# An antibody Fv against the FAD assembly factor SdhE

The surface covered by the binder lay on SdhE, an FAD assembly factor from Alphaproteobacteria. It comprised a basic N-terminal helix, the loop after it, and neighbouring segments bearing both acidic and hydrophobic side chains. All structures and outcomes described here were computed, and none was measured.

Target sequence: MTEPIELKRKRLLYRSKYCGNKEMDLILGTFAERNLETLSELQLNRYDELIRTPDLDLYDWIIGRKPVPPEFDHDVMKLLQAFKFYVERSESY

Starting Fv: VH: QVQLVQSGAEVKKPGASVKVSCKASGYTFDDYLIHWVRQAPGQGLEWMGWIHPYKGVTNYTQMFQGRVTMTRDTSISTAYMEVSRLRSDDTAVYYCARPLPQQRRHQSLDVWGKGTTVTVSS VL: QSALTQPPSASGSPGQSVTISCTGTSSDLEDDEEFSWYQQHPGKAPKLMIYEDSKRPSGVPDRFSGSKSGNTASLTVSGLQAEDEADYYCSSLTIDNQLVFGGGTKLTVL

Modelled complex:
């Protein structure tokens, strides 16, 4: 049975906020709170795959320190790279 | 070296409470969840919950909701787990554990304390 | 009943291979959820042997291998040695973000 999209959103929000290191929980948690409600199911699946990668690699791709692998160079990665979390951080958590 | 050092064995009567400590060293305490897992004599592992150290947020298994409180003191890198209204079937070894640092889901428990034996007997 | 079902026991002779299964009791707990495996000797804390279905932490020998097909995870211990005699637990996350362990499998080395 496929996971209902609303349960997928809740699971992904939880995993964005609580399941990595402190800095990445802030980045991904803030992104997820602002964006998961509007992502399509395809985009949610893309996001799910991204947050399964090690936090250190994902961080380096988001900030541009390392090139994004072709399999992850998609619209959701672009949204993450464009996200201005540092302007709106701290009090949201 | 990464370590989780737990408090010593406890003997309690039914109806009492017990508070077990878990002191972390060798890594940044705030960065990773602390899980608590118990094991009754001759039984399997039973997950109790976790605490997120810098946010203080907890997630308890439904079975222990209402009887378990997990807290922490980040200034001394220490997590605590308290079980209230103890029953004889709470007799178990209680472990704290930290998940793998490279894993976002924090579900694979890499570093374990040695366990704290809690005996509940009248 | 645990959401993860393991056989209560398994056995093998030295040098042989043994496979321990772990089956999720419901796909509602999550399709494609990742499994971990732990080894526990009597009186000791569990030791993580496999994470993310098939990955080994540093220091775990490659004779321990993991795999998954559907909601069934498998731990295979090849080149069985006396010290492999222990209890083995699988674990996974439920869809509501609860960590669960299987009931455990006692591996006996004959």
């Amino acid at each position: 049975m496929t996971e209902p999209i609303e349960l997928k959103r809740k699971r992904l929000l939880y995993r964005s906020k609580y399941c990595g290191n402190k800095e990445m929980d802030l980045i991904l948690g803030t992104f997820a709170e602002r964006n998961l409600e509007t992502l399509s199911e395809l985009q949610l699946n893309r996001y799910d795959e991204l947050i399964r990668t090690p936090d250190l690699d994902l961080y380096d791709w988001i900030i541009g320190r390392k090139p994004v692998p072709p399999e992850f160079d998609h619209d959701v990665m672009k949204l993450l790279q464009a996200f201005k979390f540092y302007v709106e951080r701290s009090e949201s958590y | 070296q990464v370590q989780l050092v737990q408090s010593g064995a406890e003997v309690k009567k039914p109806g009492a409470s017990v508070k077990v400590s878990c002191k972390a060293s060798g890594y940044t305490f705030d960065d990773y969840l602390i899980h608590w897992v118990r094991q009754a004599p001759g039984q399997g592992l039973e997950w109790m919950g976790w605490i997120h150290p810098y946010k203080g947020v907890t997630n308890y298994t439904q079975m222990f909701q209402g009887r378990v409180t997990m807290t922490r003191d980040t200034s001394i890198s220490t997590a605590y787990m308290e079980v209230s209204r103890l029953r004889s079937d709470d007799t178990a070894v209680y472990y704290c554990a930290r998940p793998l640092p490279q894993q976002r889901r924090h579900q694979s428990l890499d570093v374990w304390g040695k366990g704290t034996t809690v005996t509940v007997s009248s | 009943q645990s959401a993860l079902t393991q056989p209560p026991s398994a056995s093998g002779s030295p040098g042989q291979s043994v496979t321990i299964s772990c089956t999720g009791t419901s796909s509602d707990l999550e399709d494609d959820e990742e499994f971990s495996w732990y080894q526990q000797h009597p009186g000791k804390a569990p030791k993580l042997m496999i994470y993310e279905d098939s990955k080994r932490p540093s220091g775990v020998p490659d004779r321990f291998s993991g795999s998954k097909s559907g909601n069934t995870a498998s731990l295979t211990v090849s080149g069985l040695q006396a010290e492999d005699e222990a209890d083995y637990y699988c674990s996974s996350l439920t869809i509501d973000n609860q960590l669960v362990f299987g009931g455990g499998t006692k591996l006996t080395v004959l």

Numbering ran sequentially along each chain. The starting Fv, which had no reliable modelled pose, served as the first lead.

## CDR-H3 and the light-chain loops

The first variant had histidine in place of heavy-chain Gln103 and valine in place of light-chain Glu33. Predicted binding was essentially unchanged, and the lead was kept. Neither Fv docked convincingly, so no contacts could be compared.

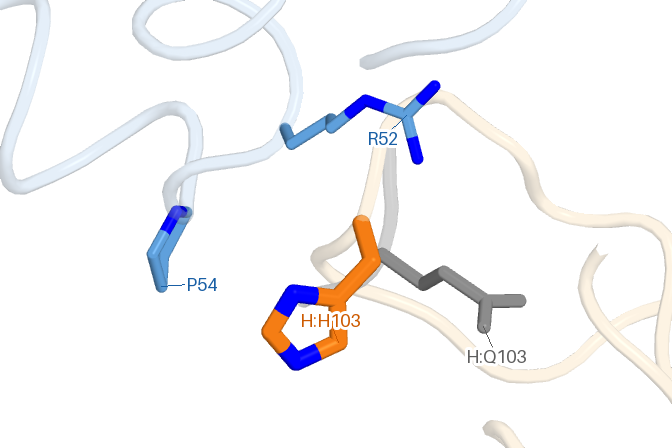
Histidine at heavy-chain 103 near target Arg52 and Pro54, with old side chains gray, new ones orange and target residues blue. Throughout, dashed lines are the polar contacts of just the one model drawn; the description keeps to bonds found in a majority of the models.

Proline in place of heavy-chain Arg104, with arginine in place of light-chain Glu30, weakened predicted binding. The pose remained uncertain, leaving the result unexplained, and both substitutions were dropped.

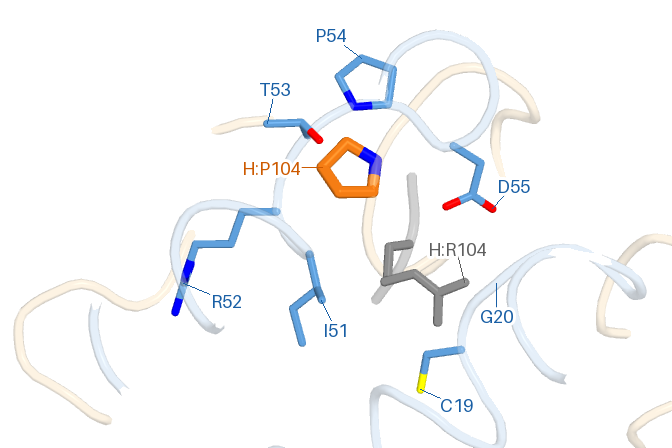
Proline at heavy-chain 104, with target Cys19, Ile51 and Asp55.

The next variant carried light-chain aspartate in place of Glu30, tyrosine in place of Glu34, valine in place of Ile95 and phenylalanine in place of Asp96. Predicted binding was stronger, making this the current lead. A defined pose emerged, with Tyr34 packed against and hydrogen-bonded to target Arg52. Val95 met target Glu3, Leu7 and Arg11, and Phe96 also rested on Leu7, although Asp30 sat near the like-charged Glu3. Nonpolar cover for Leu7 may have helped, but no substitution was tested alone.

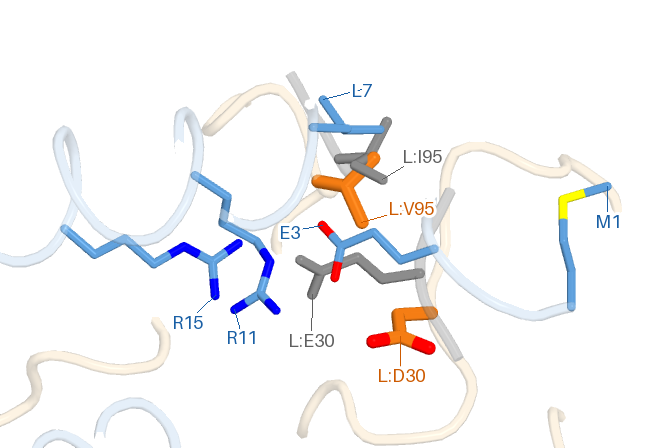
Light-chain Asp30 and Val95, with target Glu3, Leu7 and Arg11.

With tyrosine in place of heavy-chain Trp50 and lysine in place of light-chain Asp30, predicted binding was much weaker, and the variant was discarded. The defined pose vanished. Trp50 had packed against target Tyr14 and Tyr18, which a smaller ring might cover less well. Lysine could have complemented target Glu3, but might equally have been repelled by Arg11.

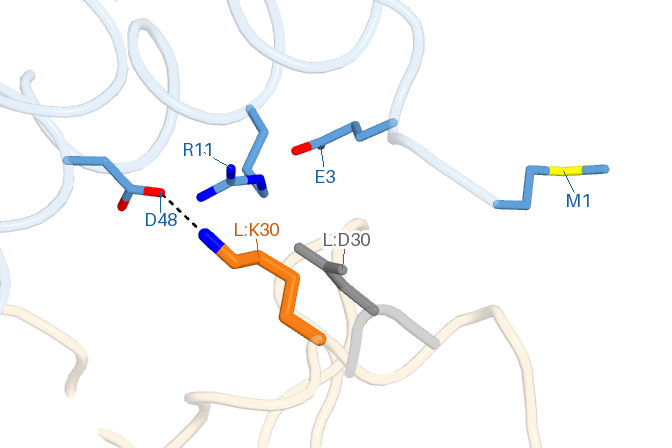
Lysine at light-chain 30, with target Glu3 and Arg11.

## The target's first helix and the following loop

Another variant combined heavy-chain methionine in place of Asp31 and phenylalanine in place of Tyr54 with light-chain glutamate in place of Asp32 and phenylalanine in place of Leu93. Predicted binding weakened, so the lead stood. Asp31 had grazed target residues 20–22, Tyr54 had packed on target Lys22, Asp32 had made a backbone hydrogen bond with target Arg52, and Leu93 had touched target Arg15. The variant lacked a dependable pose, so the cause was unclear.

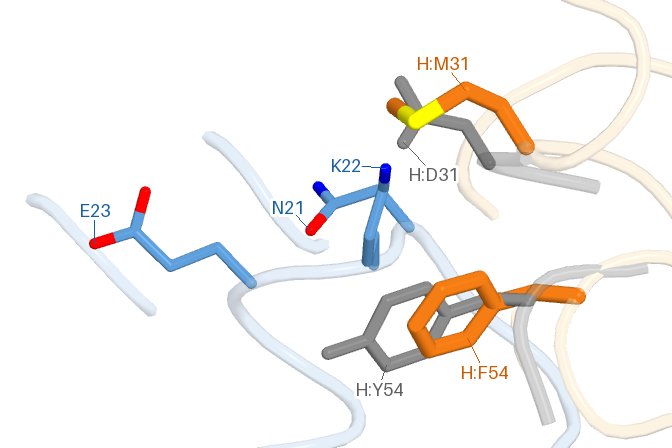
Heavy-chain Met31 and Phe54, with target Asn21 and Lys22.

Phenylalanine in place of light-chain Leu93 was then paired with serine in place of light-chain Asn97. Predicted binding grew stronger, and both were carried forward. Phe93 reached target Cys19 as well as Arg15, plausibly because its ring spanned more surface. Ser97 preserved the packing on target Tyr14 and the hydrogen bond to Arg15. Elsewhere, heavy-chain Asp30 gained a salt bridge with target Lys22, and heavy-chain Asp31 bonded to that lysine's backbone.

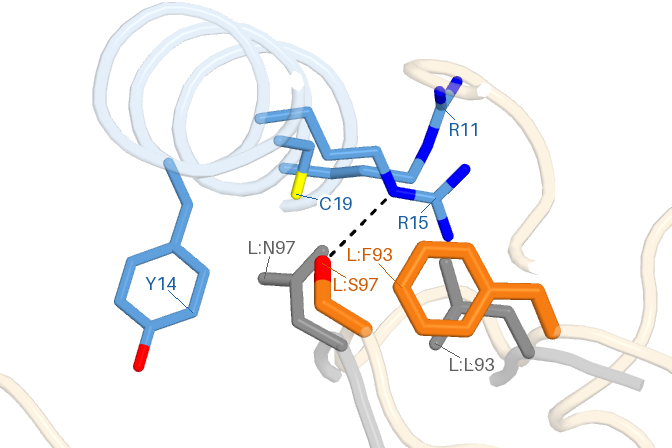
Light-chain Phe93 and Ser97, with target Tyr14, Arg15 and Cys19.

Aspartate in place of heavy-chain Thr58 and isoleucine in place of light-chain Val95 gave far weaker predicted binding and were rejected. Asp58 made a backbone hydrogen bond with target Tyr14, which threonine had only brushed. Ile95 retained target Glu3 and Arg11 but lost Leu7. These modest changes did not account for so large a decline.

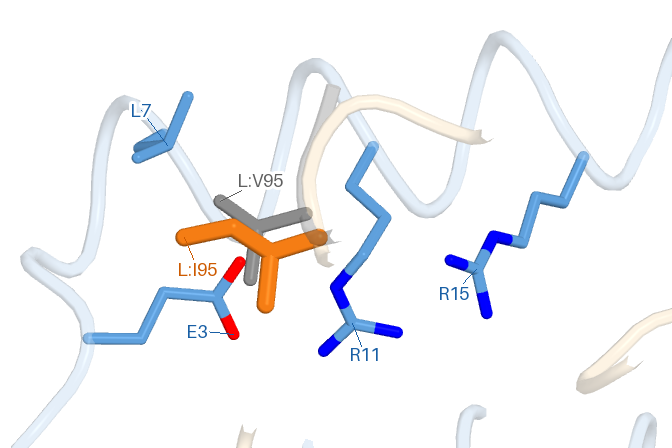
Isoleucine at light-chain 95, with target Glu3, Leu7 and Arg11.

Alanine in place of both heavy-chain Arg105 and light-chain Ser97 made predicted binding much stronger, and this variant became the current lead. Arg105 had formed a salt bridge with target Asp48 and a backbone hydrogen bond with Arg15, but had crowded the positive charges of target Arg11, Arg15 and Arg52. Ala105 simply packed on Arg52. Ala97 stayed on target Tyr14 while giving up its hydrogen bond to Arg15. Relief of repulsion probably outweighed the lost polar bonds, although the two substitutions were not separated.

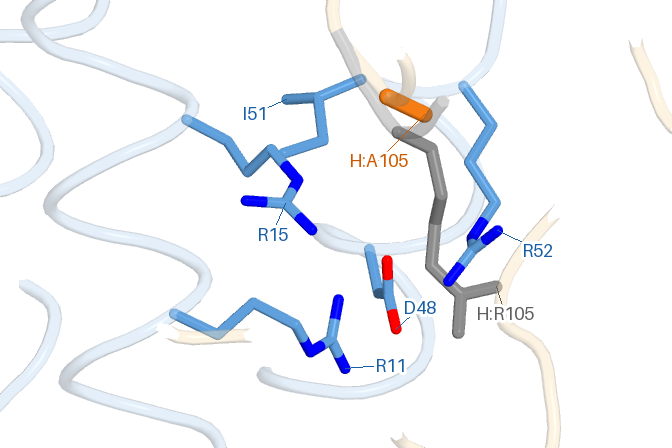
Alanine at heavy-chain 105, with target Arg11, Arg15, Asp48 and Arg52.

In the light chain, phenylalanine in place of Leu29 and leucine in place of Phe93 sharply weakened predicted binding. Neither was kept, and the pose became uncertain. Leu29 had made no stable target contact, whereas Phe93 had covered target Arg15 and Cys19. Losing that ring may have mattered, as may the added bulk within CDR-L1.

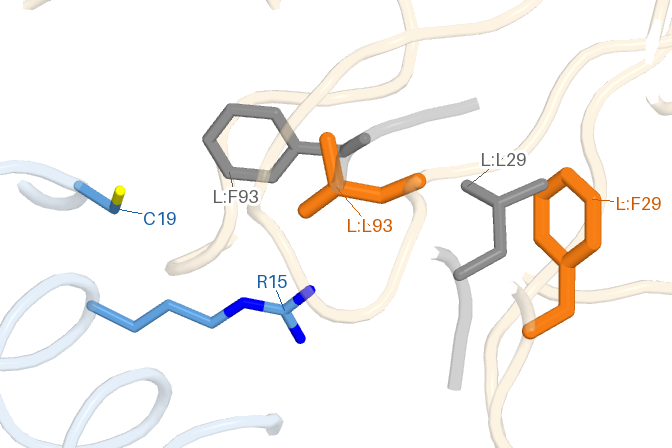
Light-chain Leu93 and Phe29, with target Arg15 and Cys19.

## The centre of the interface

One variant had heavy-chain glutamate in place of Asp31, phenylalanine in place of Tyr54 and serine in place of Arg104, plus serine in place of light-chain Val95. Its predicted binding was far weaker, and it was set aside. Arg104 had formed salt bridges with target Asp25 and Asp55, bonded to the backbone of Arg15 and Ser16, and packed among Cys19, Met24, Leu28 and Ile51. In the shifted pose, Ser104 touched only target Arg52. Glu31 lost the bond to the target Lys22 backbone, Phe54 kept only Lys22, and Ser95 left target Leu7. Removing the arginine's extensive network was the likeliest cause.

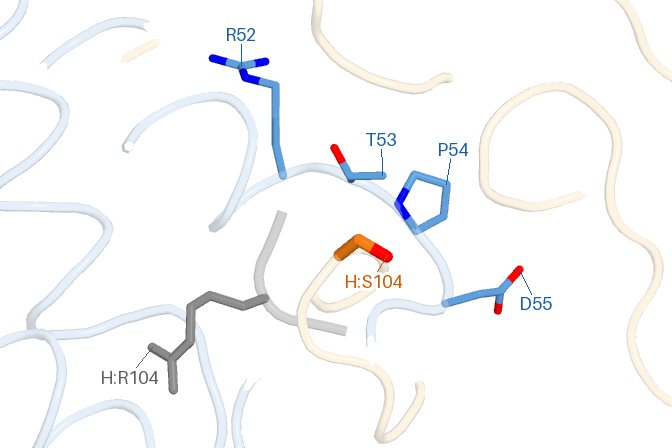
Serine at heavy-chain 104 near target Arg52 and Asp55, with the old binder laid onto the new pose.

Tryptophan in place of heavy-chain Gln107 and tyrosine in place of light-chain Ala97 left predicted binding much weaker, and the lead was retained. Gln107 had hydrogen-bonded to the backbone of target Cys19, and Ala97 had rested on target Tyr14. No reliable pose remained, perhaps because one or both rings lacked room.

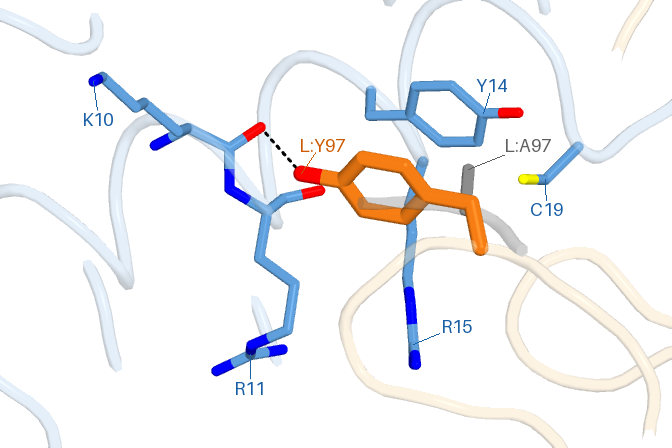
Tyrosine at light-chain 97, with target Tyr14 and Arg15.

Heavy-chain tyrosine in place of Gln103 and aspartate in place of Ala105 caused a steep fall in predicted binding and were not adopted. Gln103 had only skimmed the target, while Ala105 had packed on target Arg52. The variant did not dock consistently, so any attraction between aspartate and the nearby arginines appeared insufficient.

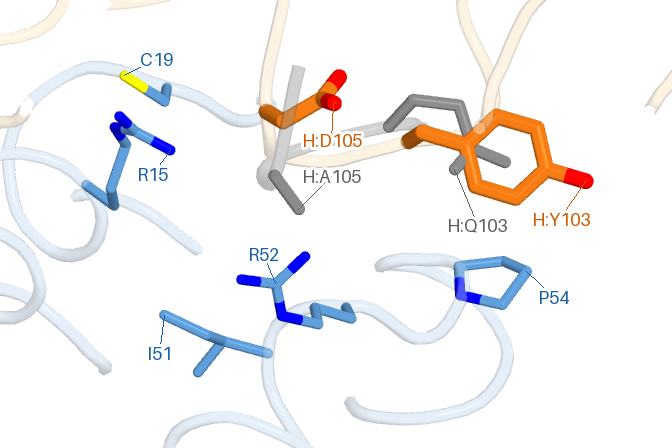
Heavy-chain Tyr103 and Asp105, with target Arg15, Arg52 and Pro54.

Aspartate in place of heavy-chain Ala105 recurred alongside asparagine in place of heavy-chain Asp31, serine in place of light-chain Asp30 and glycine in place of light-chain Phe96. Predicted binding was far weaker, and the lead held. Asp105 left target Arg52, and Asn31 lost the bond to the target Lys22 backbone. Ser30 traded a salt bridge with target Arg11 for a hydrogen bond with Glu3, while Gly96 could not reproduce the ring's packing on target Leu7 and Lys10. The damage was probably shared.

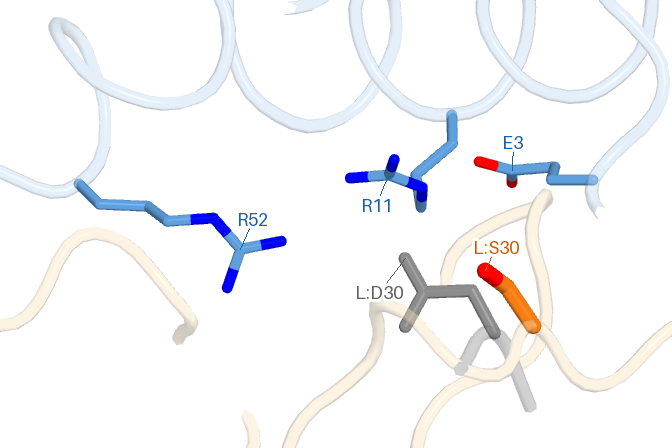
Serine at light-chain 30, with target Glu3 and Arg11.

Light-chain tyrosine in place of Phe93 and arginine in place of Val95 yielded much weaker predicted binding and were abandoned. Tyr93 lost target Cys19 and scarcely reached Arg15, suggesting that its hydroxyl fitted poorly. Arg95 gained a salt bridge with target Glu3 but brought positive charge beside Arg11. Heavy-chain Asp30 and Asp31 also lost their bonds to target Lys22.

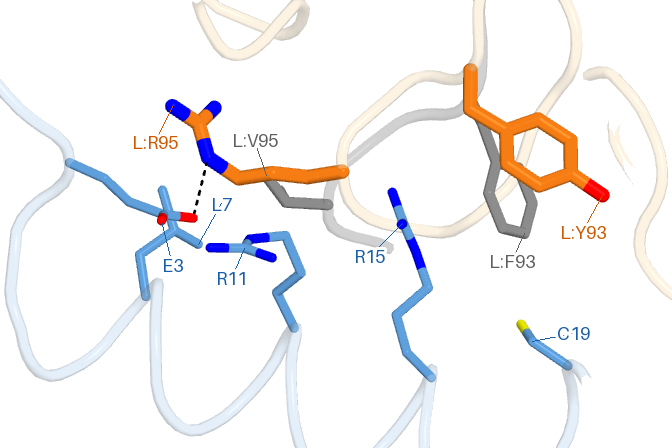
Light-chain Tyr93 and Arg95, with target Glu3, Arg11, Arg15 and Cys19.

## The rim of the interface

With heavy-chain glutamate in place of Lys55 and valine in place of Leu100, predicted binding was stronger, and the variant became the current lead. Lys55 had bonded to the backbone of target Lys17 and packed on target Tyr18 and Tyr93, whereas Glu55 only grazed Tyr18. Position 100 had no stable target contact in either form, though heavy-chain Leu33 newly packed on Tyr18. The contacts did not clearly explain the gain; a better charge match to the basic helix was one possibility.

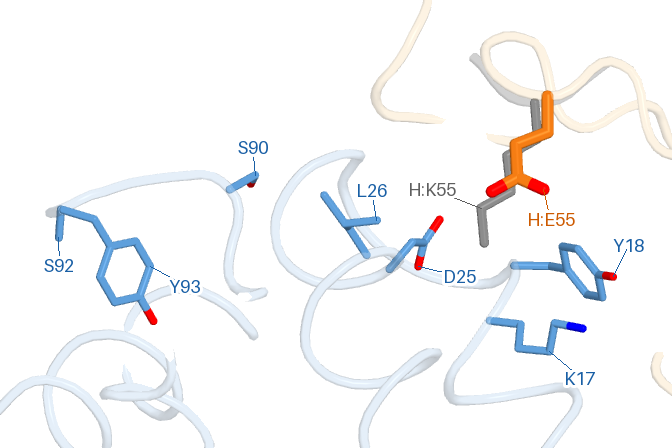
Glutamate at heavy-chain 55, with target Lys17, Tyr18 and Tyr93.

Light-chain isoleucine in place of Leu29 and leucine in place of Asp31 left predicted binding about level, so the lead was kept. Position 29 still made no lasting target contact. Leu31 packed on target Met1 where aspartate had bonded to its backbone, apparently an even exchange.

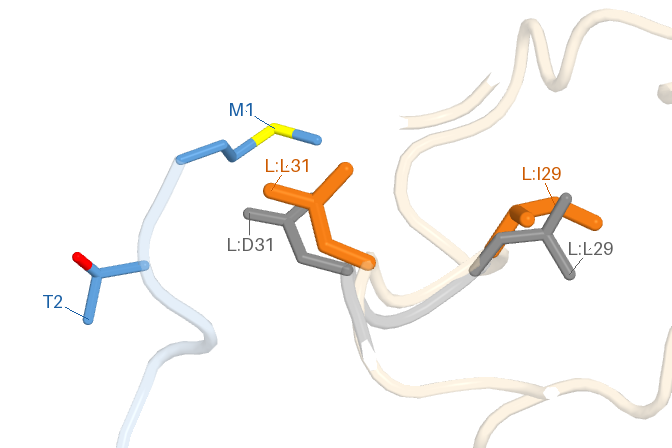
Light-chain Ile29 and Leu31, with target Met1 and Thr2.

## The resulting complex

The best design carried heavy-chain Glu55, Val100 and Ala105 and light-chain Asp30, Tyr34, Phe93, Val95, Phe96 and Ala97. Its predicted binding was far stronger than that of the starting Fv, and its interface was modelled with confidence.

Final Fv: VH: QVQLVQSGAEVKKPGASVKVSCKASGYTFDDYLIHWVRQAPGQGLEWMGWIHPYEGVTNYTQMFQGRVTMTRDTSISTAYMEVSRLRSDDTAVYYCARPVPQQRAHQSLDVWGKGTTVTVSS VL: QSALTQPPSASGSPGQSVTISCTGTSSDLDDDEYFSWYQQHPGKAPKLMIYEDSKRPSGVPDRFSGSKSGNTASLTVSGLQAEDEADYYCSSFTVFAQLVFGGGTKLTVL

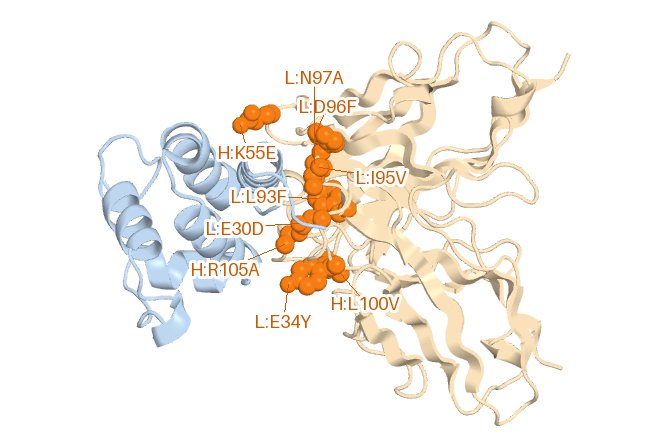
The final complex, with the target pale blue, the binder pale orange and side chains differing from the start as orange spheres.

## What the SdhE surface favored

The predictions favored arginine at heavy-chain 104, reaching past hydrophobic target residues to Asp25 and Asp55, with a small neutral neighbour at 105 against target Arg52. Along the first helix, they favored light-chain phenylalanine at 93 over target Arg15 and Cys19, valine at 95 against Arg11, phenylalanine at 96 over Leu7 and Lys10, and alanine at 97 against Tyr14.

Around this core, heavy-chain Trp50 and His52 covered target Tyr18, while heavy-chain Gln102 and Gln107 bonded to the target backbone. Acidic side chains suited the exposed basic residues, with heavy-chain Asp30 pairing with target Lys22 and light-chain Glu33 with Arg11 and Arg15.

Because substitutions were always combined, individual effects remained inferences. The predictions nevertheless argued against replacing heavy-chain Arg104, placing either charge at heavy-chain 105, adding positive charge at light-chain 30 or 95, and introducing large rings at heavy-chain 107 or light-chain 97.